# Shaping a nanobody against a Bacillus YolD-like protein

The target was a YolD-like family protein from Bacillus.

Target sequence: MKFILPEHNEALRQLHLAKKIERLVLSPEQLEEFEYTIATAMSEDLALNFDLFDNRFVREITGKVGYVDHLRKEFKVKDDRGDTNFIRFADILNVKTP

Starting nanobody, numbered sequentially along the chain: EVQLVESGGGLVQPGGSLRLSCAASGFISKLSWLSWVRQAPGKGLEWVSYIQGVQNEINYADSVKGRFTISRDNSKNTLYLQMNSLRAEDTASYYCAREGLFQDGFTVWGQGTLVTVSS

A model of the two together, with the target as the first chain:
Amino acid sequence: MKFILPEHNEALRQLHLAKKIERLVLSPEQLEEFEYTIATAMSEDLALNFDLFDNRFVREITGKVGYVDHLRKEFKVKDDRGDTNFIRFADILNVKTP
Amino acid sequence: EVQLVESGGGLVQPGGSLRLSCAASGFISKLSWLSWVRQAPGKGLEWVSYIQGVQNEINYADSVKGRFTISRDNSKNTLYLQMNSLRAEDTASYYCAREGLFQDGFTVWGQGTLVTVSS
Repeated sequence: MKFILPEHNEALRQLHLAKKIERLVLSPEQLEEFEYTIATAMSEDLALNFDLFDNRFVREITGKVGYVDHLRKEFKVKDDRGDTNFIRFADILNVKTP
Repeated sequence: EVQLVESGGGLVQPGGSLRLSCAASGFISKLSWLSWVRQAPGKGLEWVSYIQGVQNEINYADSVKGRFTISRDNSKNTLYLQMNSLRAEDTASYYCAREGLFQDGFTVWGQGTLVTVSS
């Protein structure tokens, strides 16, 4: 499509963001893959990139998982600036190696 | 698909020992909780023990502490329950169960193995 007006670009971006959030109704298979990725990274002391749901937005954190809190359902992640982040399981939209 | 198969049950005298095995097929991460759960005849389910390997977290129900030992062999993808000093009240069907990191409750169950403790 060669002739997209500026206002159409913003509308397409908002539609893409909305579709991204809608498409992140995660299947059991995707959740198993996330679990595998996190477990492997913790065993190998590797950093992970997390996409997190934050009030209609996707927020990114890159860091190493130092602790899993099964009671609170969260990870304790130290980011590349040295700050501690608590990542709730329910907020995870994606996880991958950087 | 993950499947769990228990074995090692049988008839044993009070004070005796048995070792239960739970062979897993498919992927089970160290972040998952692997549990033993039992059901005595005519009663509800009772949690017995769990193991989670990433943080070496192991726990037992008070009724079995000091007598039962849970362990995991990653090379064989197998969970074990060593049961010592067995008592009549340990008579039950023993199930291996998995709770995933992101999913509520036990998502996979075995068919169970019967342990009978009787003279």

All structures and binding effects here were computed rather than measured, and they may be mistaken.

## CDR1 and CDR3

The first variant combined W33I in CDR1 with L101I in CDR3, and the prediction was a much tighter hold on the target. Ile33 still lay against the target's His70, though without the tryptophan's hydrogen bond. Ile101 kept a backbone hydrogen bond to the target's Glu35 and contact with Phe89, while trading Phe75 for His70. Compact, branched side chains may have fitted better here, but neither change could be credited alone. Both were carried forward.

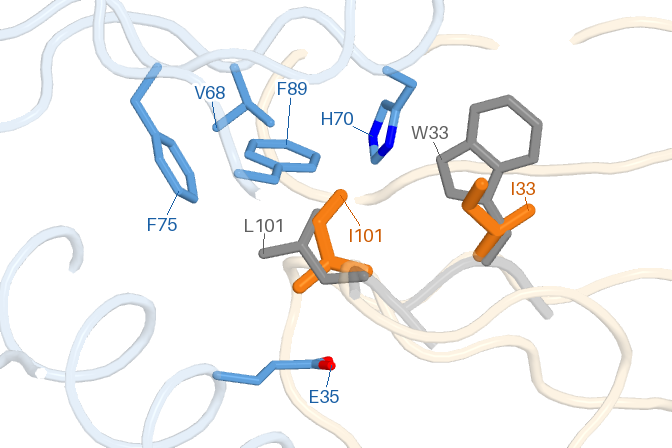
L101I and W33I near the target's Glu35, His70, Phe75 and Phe89, with old side chains in gray, new ones in orange and target residues in blue. Here and below, any dashes link polar atoms that lie close in one sampled model; the discussion ignores those that don't recur across predictions.

In the I101Y variant, predicted recognition was far poorer than in the best design so far. Ile101 had sat among the target's Glu35, His70 and Phe89, and with tyrosine the binder could not be placed reliably. The ring was probably too bulky for that space.

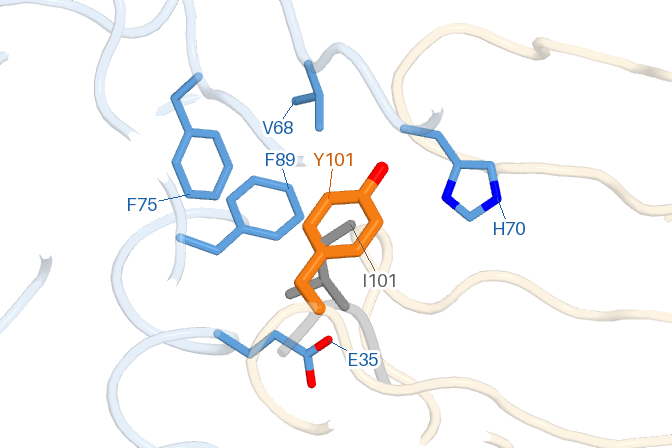
I101Y among the target's Glu35, Val68, His70, Phe75 and Phe89.

At a glance, S32N in CDR1 seemed to hurt modelled binding badly. Ser32 had hydrogen-bonded to the target's Glu35 through both backbone and side chain, whereas the variant had no dependable binding arrangement. Asparagine can also donate hydrogen bonds, so size or geometry was the likelier problem.

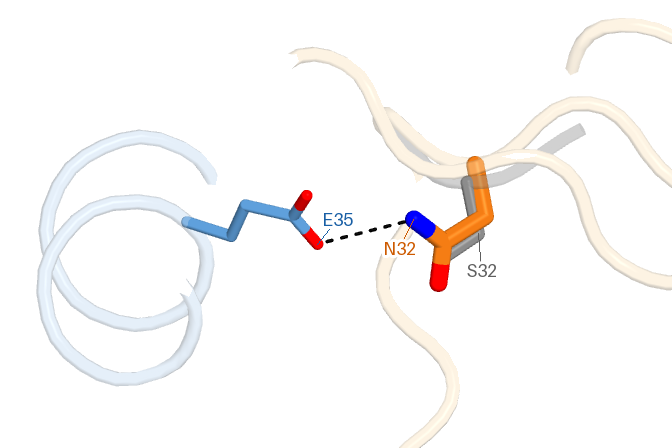
S32N beside the target's Glu35.

## Around the target's Val68 and His70

According to the model, I33P with Q52L in CDR2 probably impaired recognition. Pro33 stayed against the target's His70, and Leu52 reached Val68 and His70, where glutamine had only grazed the histidine. But the binder shifted: its Ser32 lost the backbone bond to Glu35, and its Phe102 left the target's Ile38 and Phe75. Proline may have strained CDR1, though it was not tested alone.

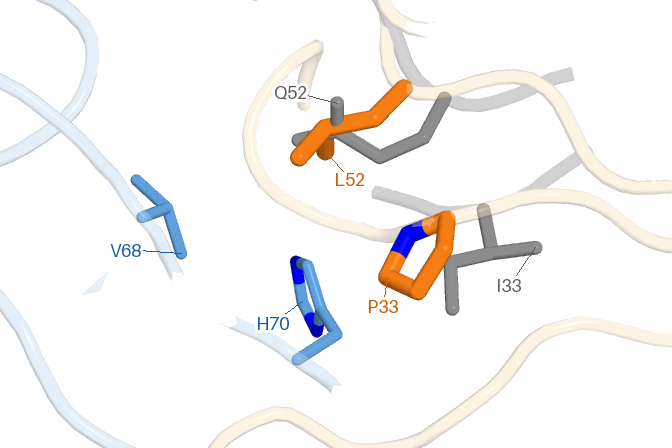
Q52L and I33P next to the target's Val68 and His70.

With L31I in CDR1 and D104G in CDR3, the hold on the target was expected to be much weaker. The binder's Leu31 had nestled between the target's helix, at Glu35, Ile38 and Ala39, and Val68 on a strand. Asp104 had only brushed the target's Lys73. No trustworthy complex emerged, and either the altered branching or glycine's flexibility could have been responsible.

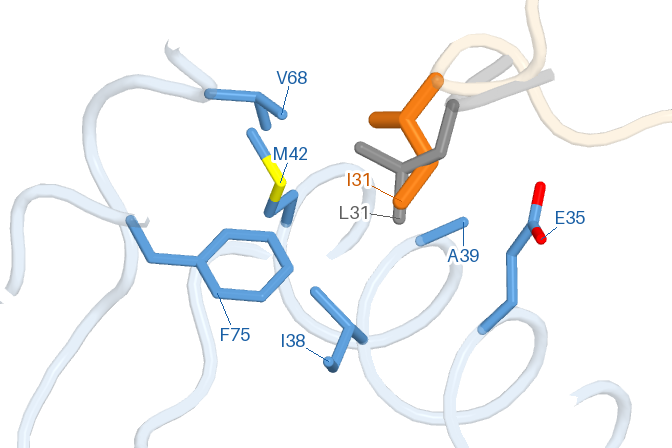
L31I beside the target's Glu35, Ile38, Ala39 and Val68.

In the Q52F variant, predicted recognition was better. The binder's Gln52 had hardly reached the target's His70, while phenylalanine rested on both His70 and Val68. A broad nonpolar ring plausibly covered this patch better than a flexible amide. Q52F joined the best design so far.

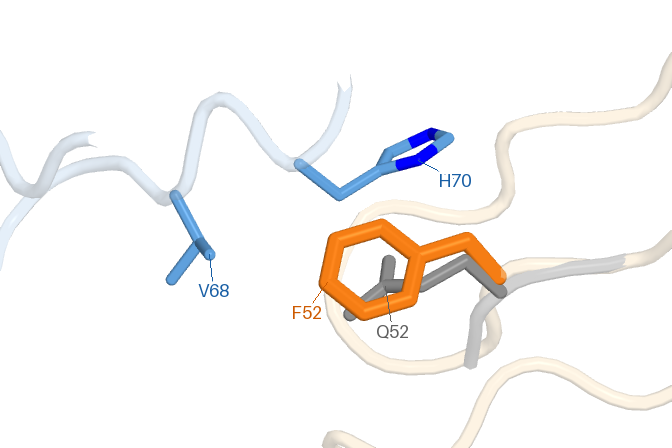
Q52F by the target's Val68 and His70, with the old binder laid onto the new pose.

## The tip of CDR3

Q103L looked about neutral for predicted binding and was not kept. The binder gave up a hydrogen bond to the target's Glu32 for nonpolar contact with the target's Pro28 and Leu31. In CDR1, Lys30 gained contact with the target's Ala39, while Ser32 lost its bonds to Glu35. The gains and losses may have cancelled.

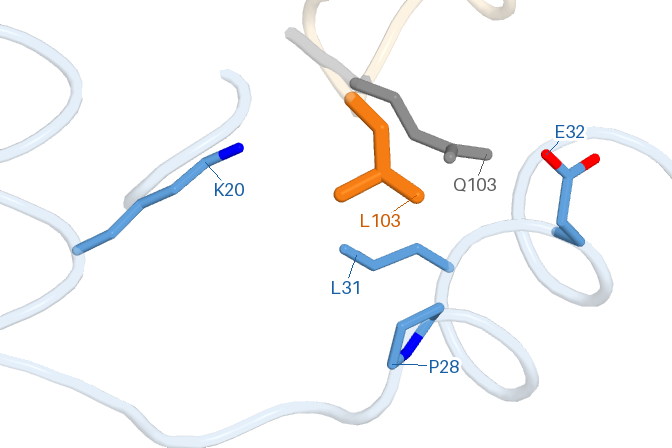
Q103L near the target's Pro28, Leu31 and Glu32.

The model suggested that F102I severely impaired recognition. The binder's Phe102 had filled a hydrophobic pocket formed by the target's Leu31, Phe34, Ile38, Phe75, Phe89 and Ile92, beside Glu35. Isoleucine reached only Glu35 and Phe75, and the binder's Ser29 lost its hydrogen bond to Glu35. New backbone bonds from CDR3 to that glutamate apparently could not make up for an underfilled pocket.

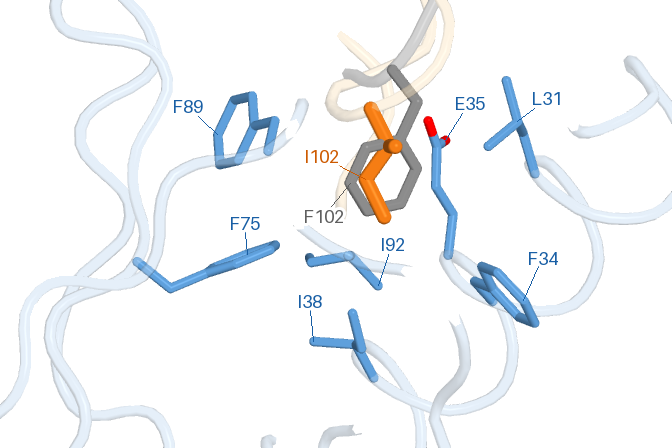
F102I among the target's Leu31, Phe34, Ile38, Phe75, Phe89 and Ile92.

## CDR1 and its neighbours

Adopting I33Y was predicted to loosen the hold on the target. Tyrosine added a hydrogen bond to the target's His70, which isoleucine had merely touched. However, the binder's Ser32 lost its bonds to Glu35, and its Gln55 stopped resting against Val68. The larger ring may have displaced its neighbours, at a cost the new bond did not repay.

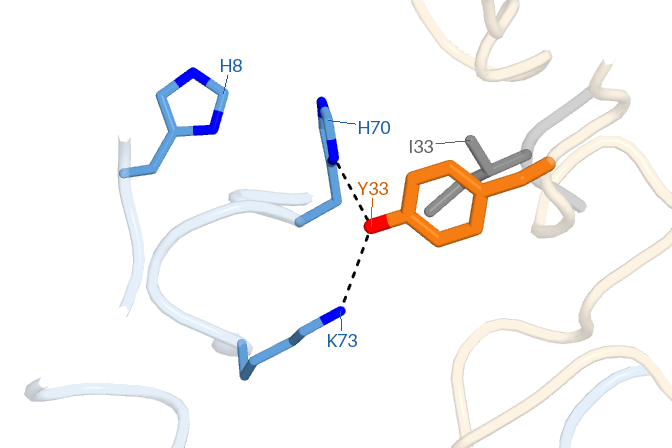
I33Y near the target's His8, His70 and Lys73.

In the variant with L31N and F52I, computed recognition was far poorer. The binder's Leu31 and Phe52 had both leaned on the target's Val68, and without them no convincing fit was found. A polar amide at a greasy site and the loss of the ring were both plausible causes.

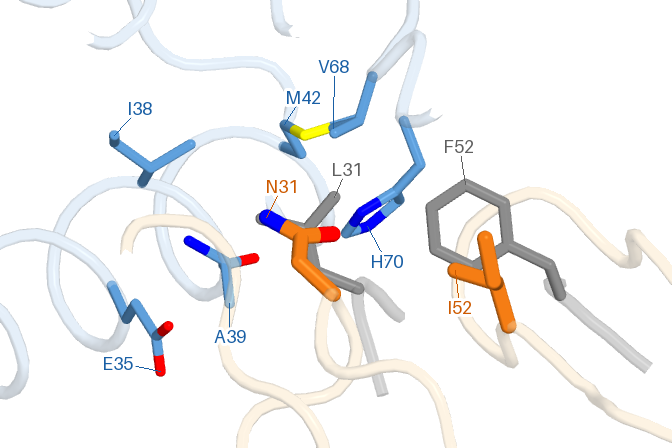
L31N and F52I around the target's Ile38, Ala39, Val68 and His70.

L31R with I101M appeared very damaging to predicted binding. Arginine brought a long, charged side chain to leucine's spot by the target's Ile38 and Ala39, and flexible methionine replaced the isoleucine against Phe89. The binder's position became too uncertain to read new contacts or divide the blame.

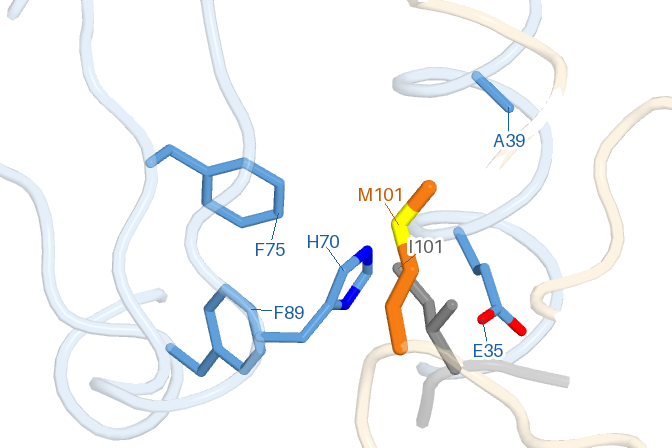
I101M near the target's Glu35, His70, Phe75 and Phe89.

By the model's estimate, S32T probably weakened recognition. Threonine kept a hydrogen bond to the target's Glu35, but the backbone bonds to it from binder positions 32 and 101 disappeared, as did the bond from Gln103 to the target's Glu32. Even an extra methyl group seemed to crowd this site.

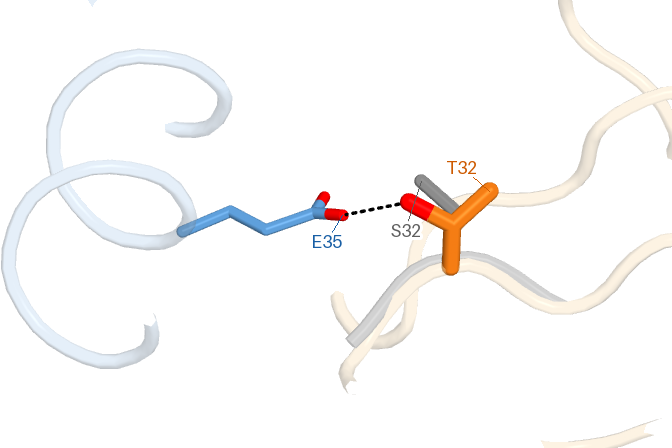
S32T beside the target's Glu35.

With Q55L in CDR2, the target was expected to be held more weakly. Glutamine had lain along the target's Tyr67 and Val68 and hydrogen-bonded to the backbone of Val68. Leucine touched only Tyr67, and its lack of a polar group for that strand edge likely explained the loss.

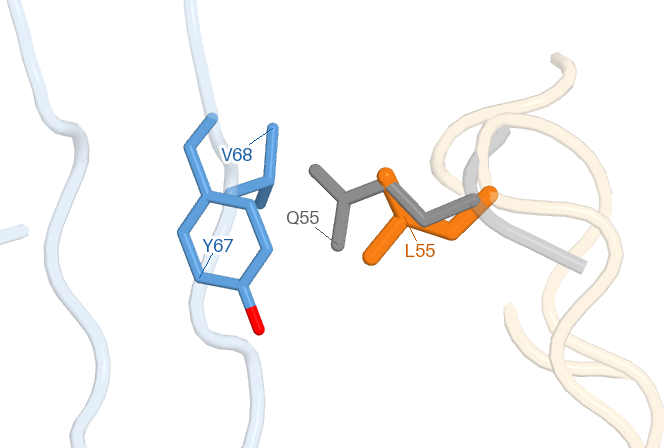
Q55L next to the target's Tyr67 and Val68.

In the L31D variant, predicted recognition was much poorer. The binder lost leucine's contacts with the target's Ile38, Ala39 and Val68 and had no reliable placement. Aspartate would put a negative charge in a largely nonpolar site next to Glu35, probably a costly mismatch.

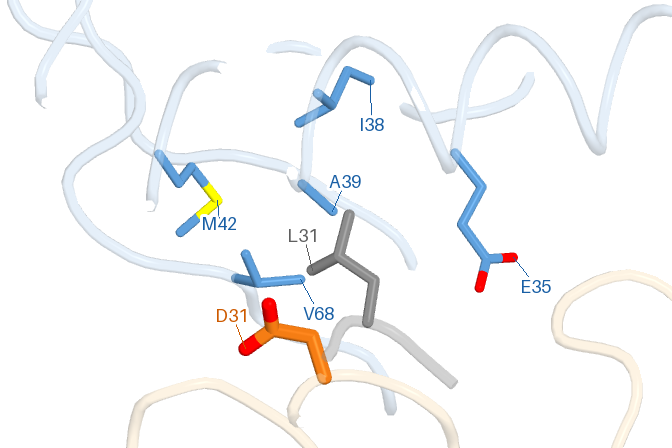
L31D near the target's Glu35, Ile38, Ala39 and Val68, with the variant laid onto the earlier design's pose.

L31F seemed to hurt modelled binding greatly. Phenylalanine kept leucine's contacts and also reached the target's Met42 and Phe75. Yet the binder's Ser29 lost its hydrogen bond to Glu35, and Ser32 its backbone bond. The site apparently needed the right size as well as hydrophobicity.

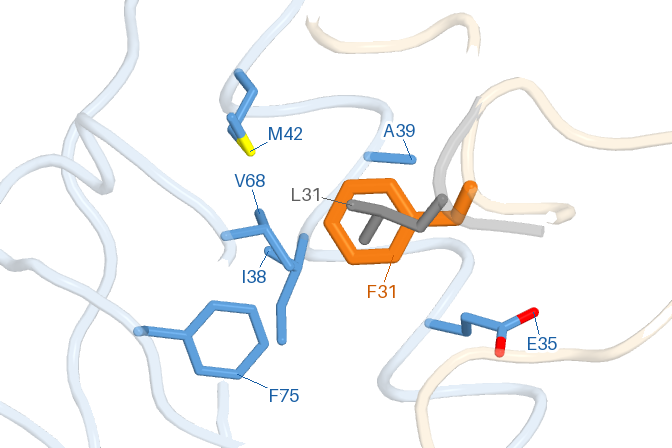
L31F among the target's Glu35, Ile38, Ala39, Met42, Val68 and Phe75.

The model indicated that S32N with I33W sharply impaired recognition. Asn32 bonded to the target's Glu35 without serine's backbone bond, and Trp33 touched His70 as isoleucine had. The binder shifted, breaking Arg98's salt bridge and Ile101's backbone bond to Glu35, and pulling its Tyr50 off His70. S32N had already fared badly alone, so tryptophan's share was unclear.

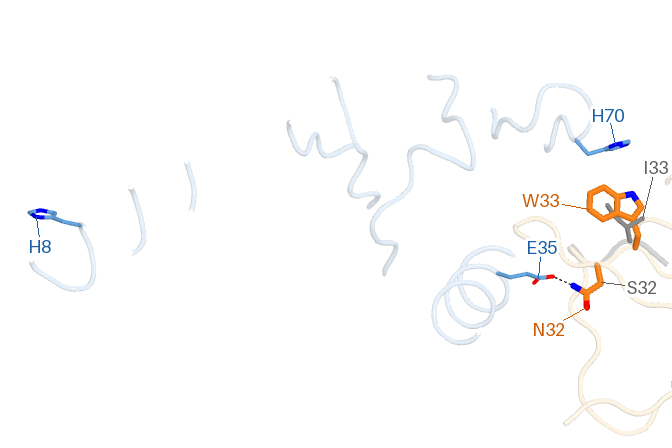
S32N and I33W near the target's His8, Glu35 and His70.

## Along CDR2

Adopting V54I was predicted to tighten the hold on the target. The binder's valine had only skimmed the target's Met42, whereas isoleucine settled against it. The extra carbon probably closed a small hydrophobic gap. V54I was carried forward.

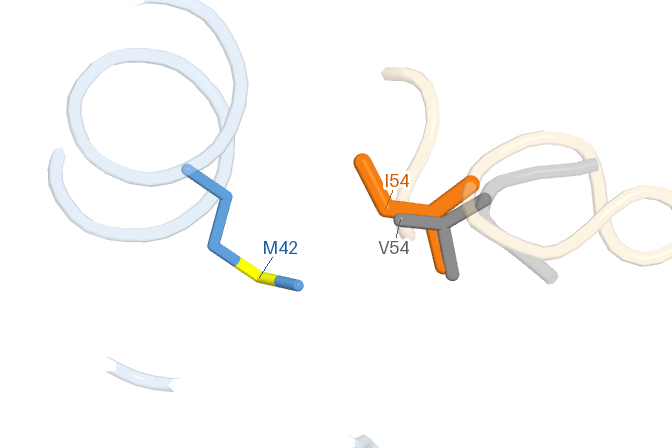
V54I beside the target's Met42.

In the variant with Q55Y and I58K, predicted recognition was essentially intact. Tyr55 preserved glutamine's contacts with the target's Tyr67 and Val68, including the hydrogen bond that leucine had lacked. Binder position 58 made no lasting contact before or after. A new bond from the binder's Lys30 to the target's Ser43 brought no evident benefit, and neither change was kept.

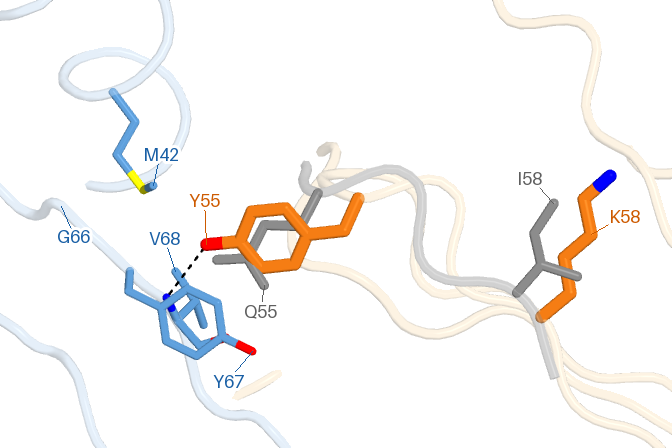
Q55Y and I58K near the target's Met42, Gly66, Tyr67 and Val68.

S32E with F52Y looked very harmful to predicted binding. The new glutamate sat close to the target's Glu35, replacing serine's hydrogen bonds with a like charge, and the binder's Ser29 and Arg98 lost their bonds to Glu35 too. Tyr52 kept contact with the target's Val68 but not His70. Repulsion was a likely cause, though tyrosine may have contributed.

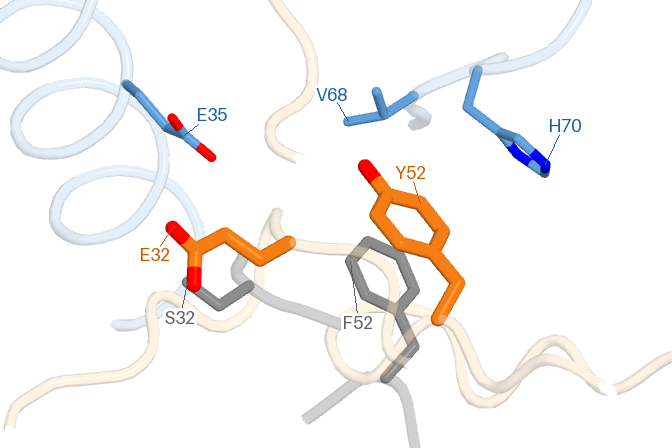
F52Y and S32E near the target's Glu35, Val68 and His70.

## What this target wants from a binder

The best design overall carried W33I, Q52F, V54I and L101I. It was predicted to bind far better than the starting nanobody, with moderate confidence in the modelled interface.

Final sequence: EVQLVESGGGLVQPGGSLRLSCAASGFISKLSILSWVRQAPGKGLEWVSYIFGIQNEINYADSVKGRFTISRDNSKNTLYLQMNSLRAEDTASYYCAREGIFQDGFTVWGQGTLVTVSS

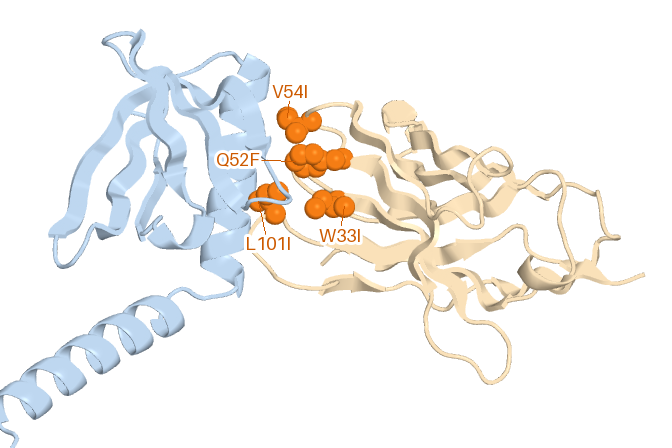
The final complex, with the target in pale blue, the binder in pale orange and the side chains that differ from the start as orange spheres.

The predictions favor a binder that surrounds the target's Glu35 with partners: Ser29, a small Ser32, the backbone at position 101, and Arg98, which also forms a salt bridge with the target's Glu32. Beside this polar network, they favor closely fitted nonpolar side chains. On the binder, that means phenylalanine at 102 for the hydrophobic pocket, leucine at 31 between helix and strand, isoleucine at 33 and 101 near the target's His70, phenylalanine at 52 over Val68 and His70, and isoleucine at 54 against Met42.

Binder position 55 appears to need a side chain that can hydrogen-bond to the target's strand, such as glutamine or tyrosine, while 103 tolerates glutamine or leucine. The predictions argue against enlarging Ser32, putting negative charge near the target's Glu35, shrinking Phe102, or placing aromatic rings at binder positions 31, 33 or 101. Added contacts tended to help when they filled a gap, and seldom paid when they cost bonds to Glu35.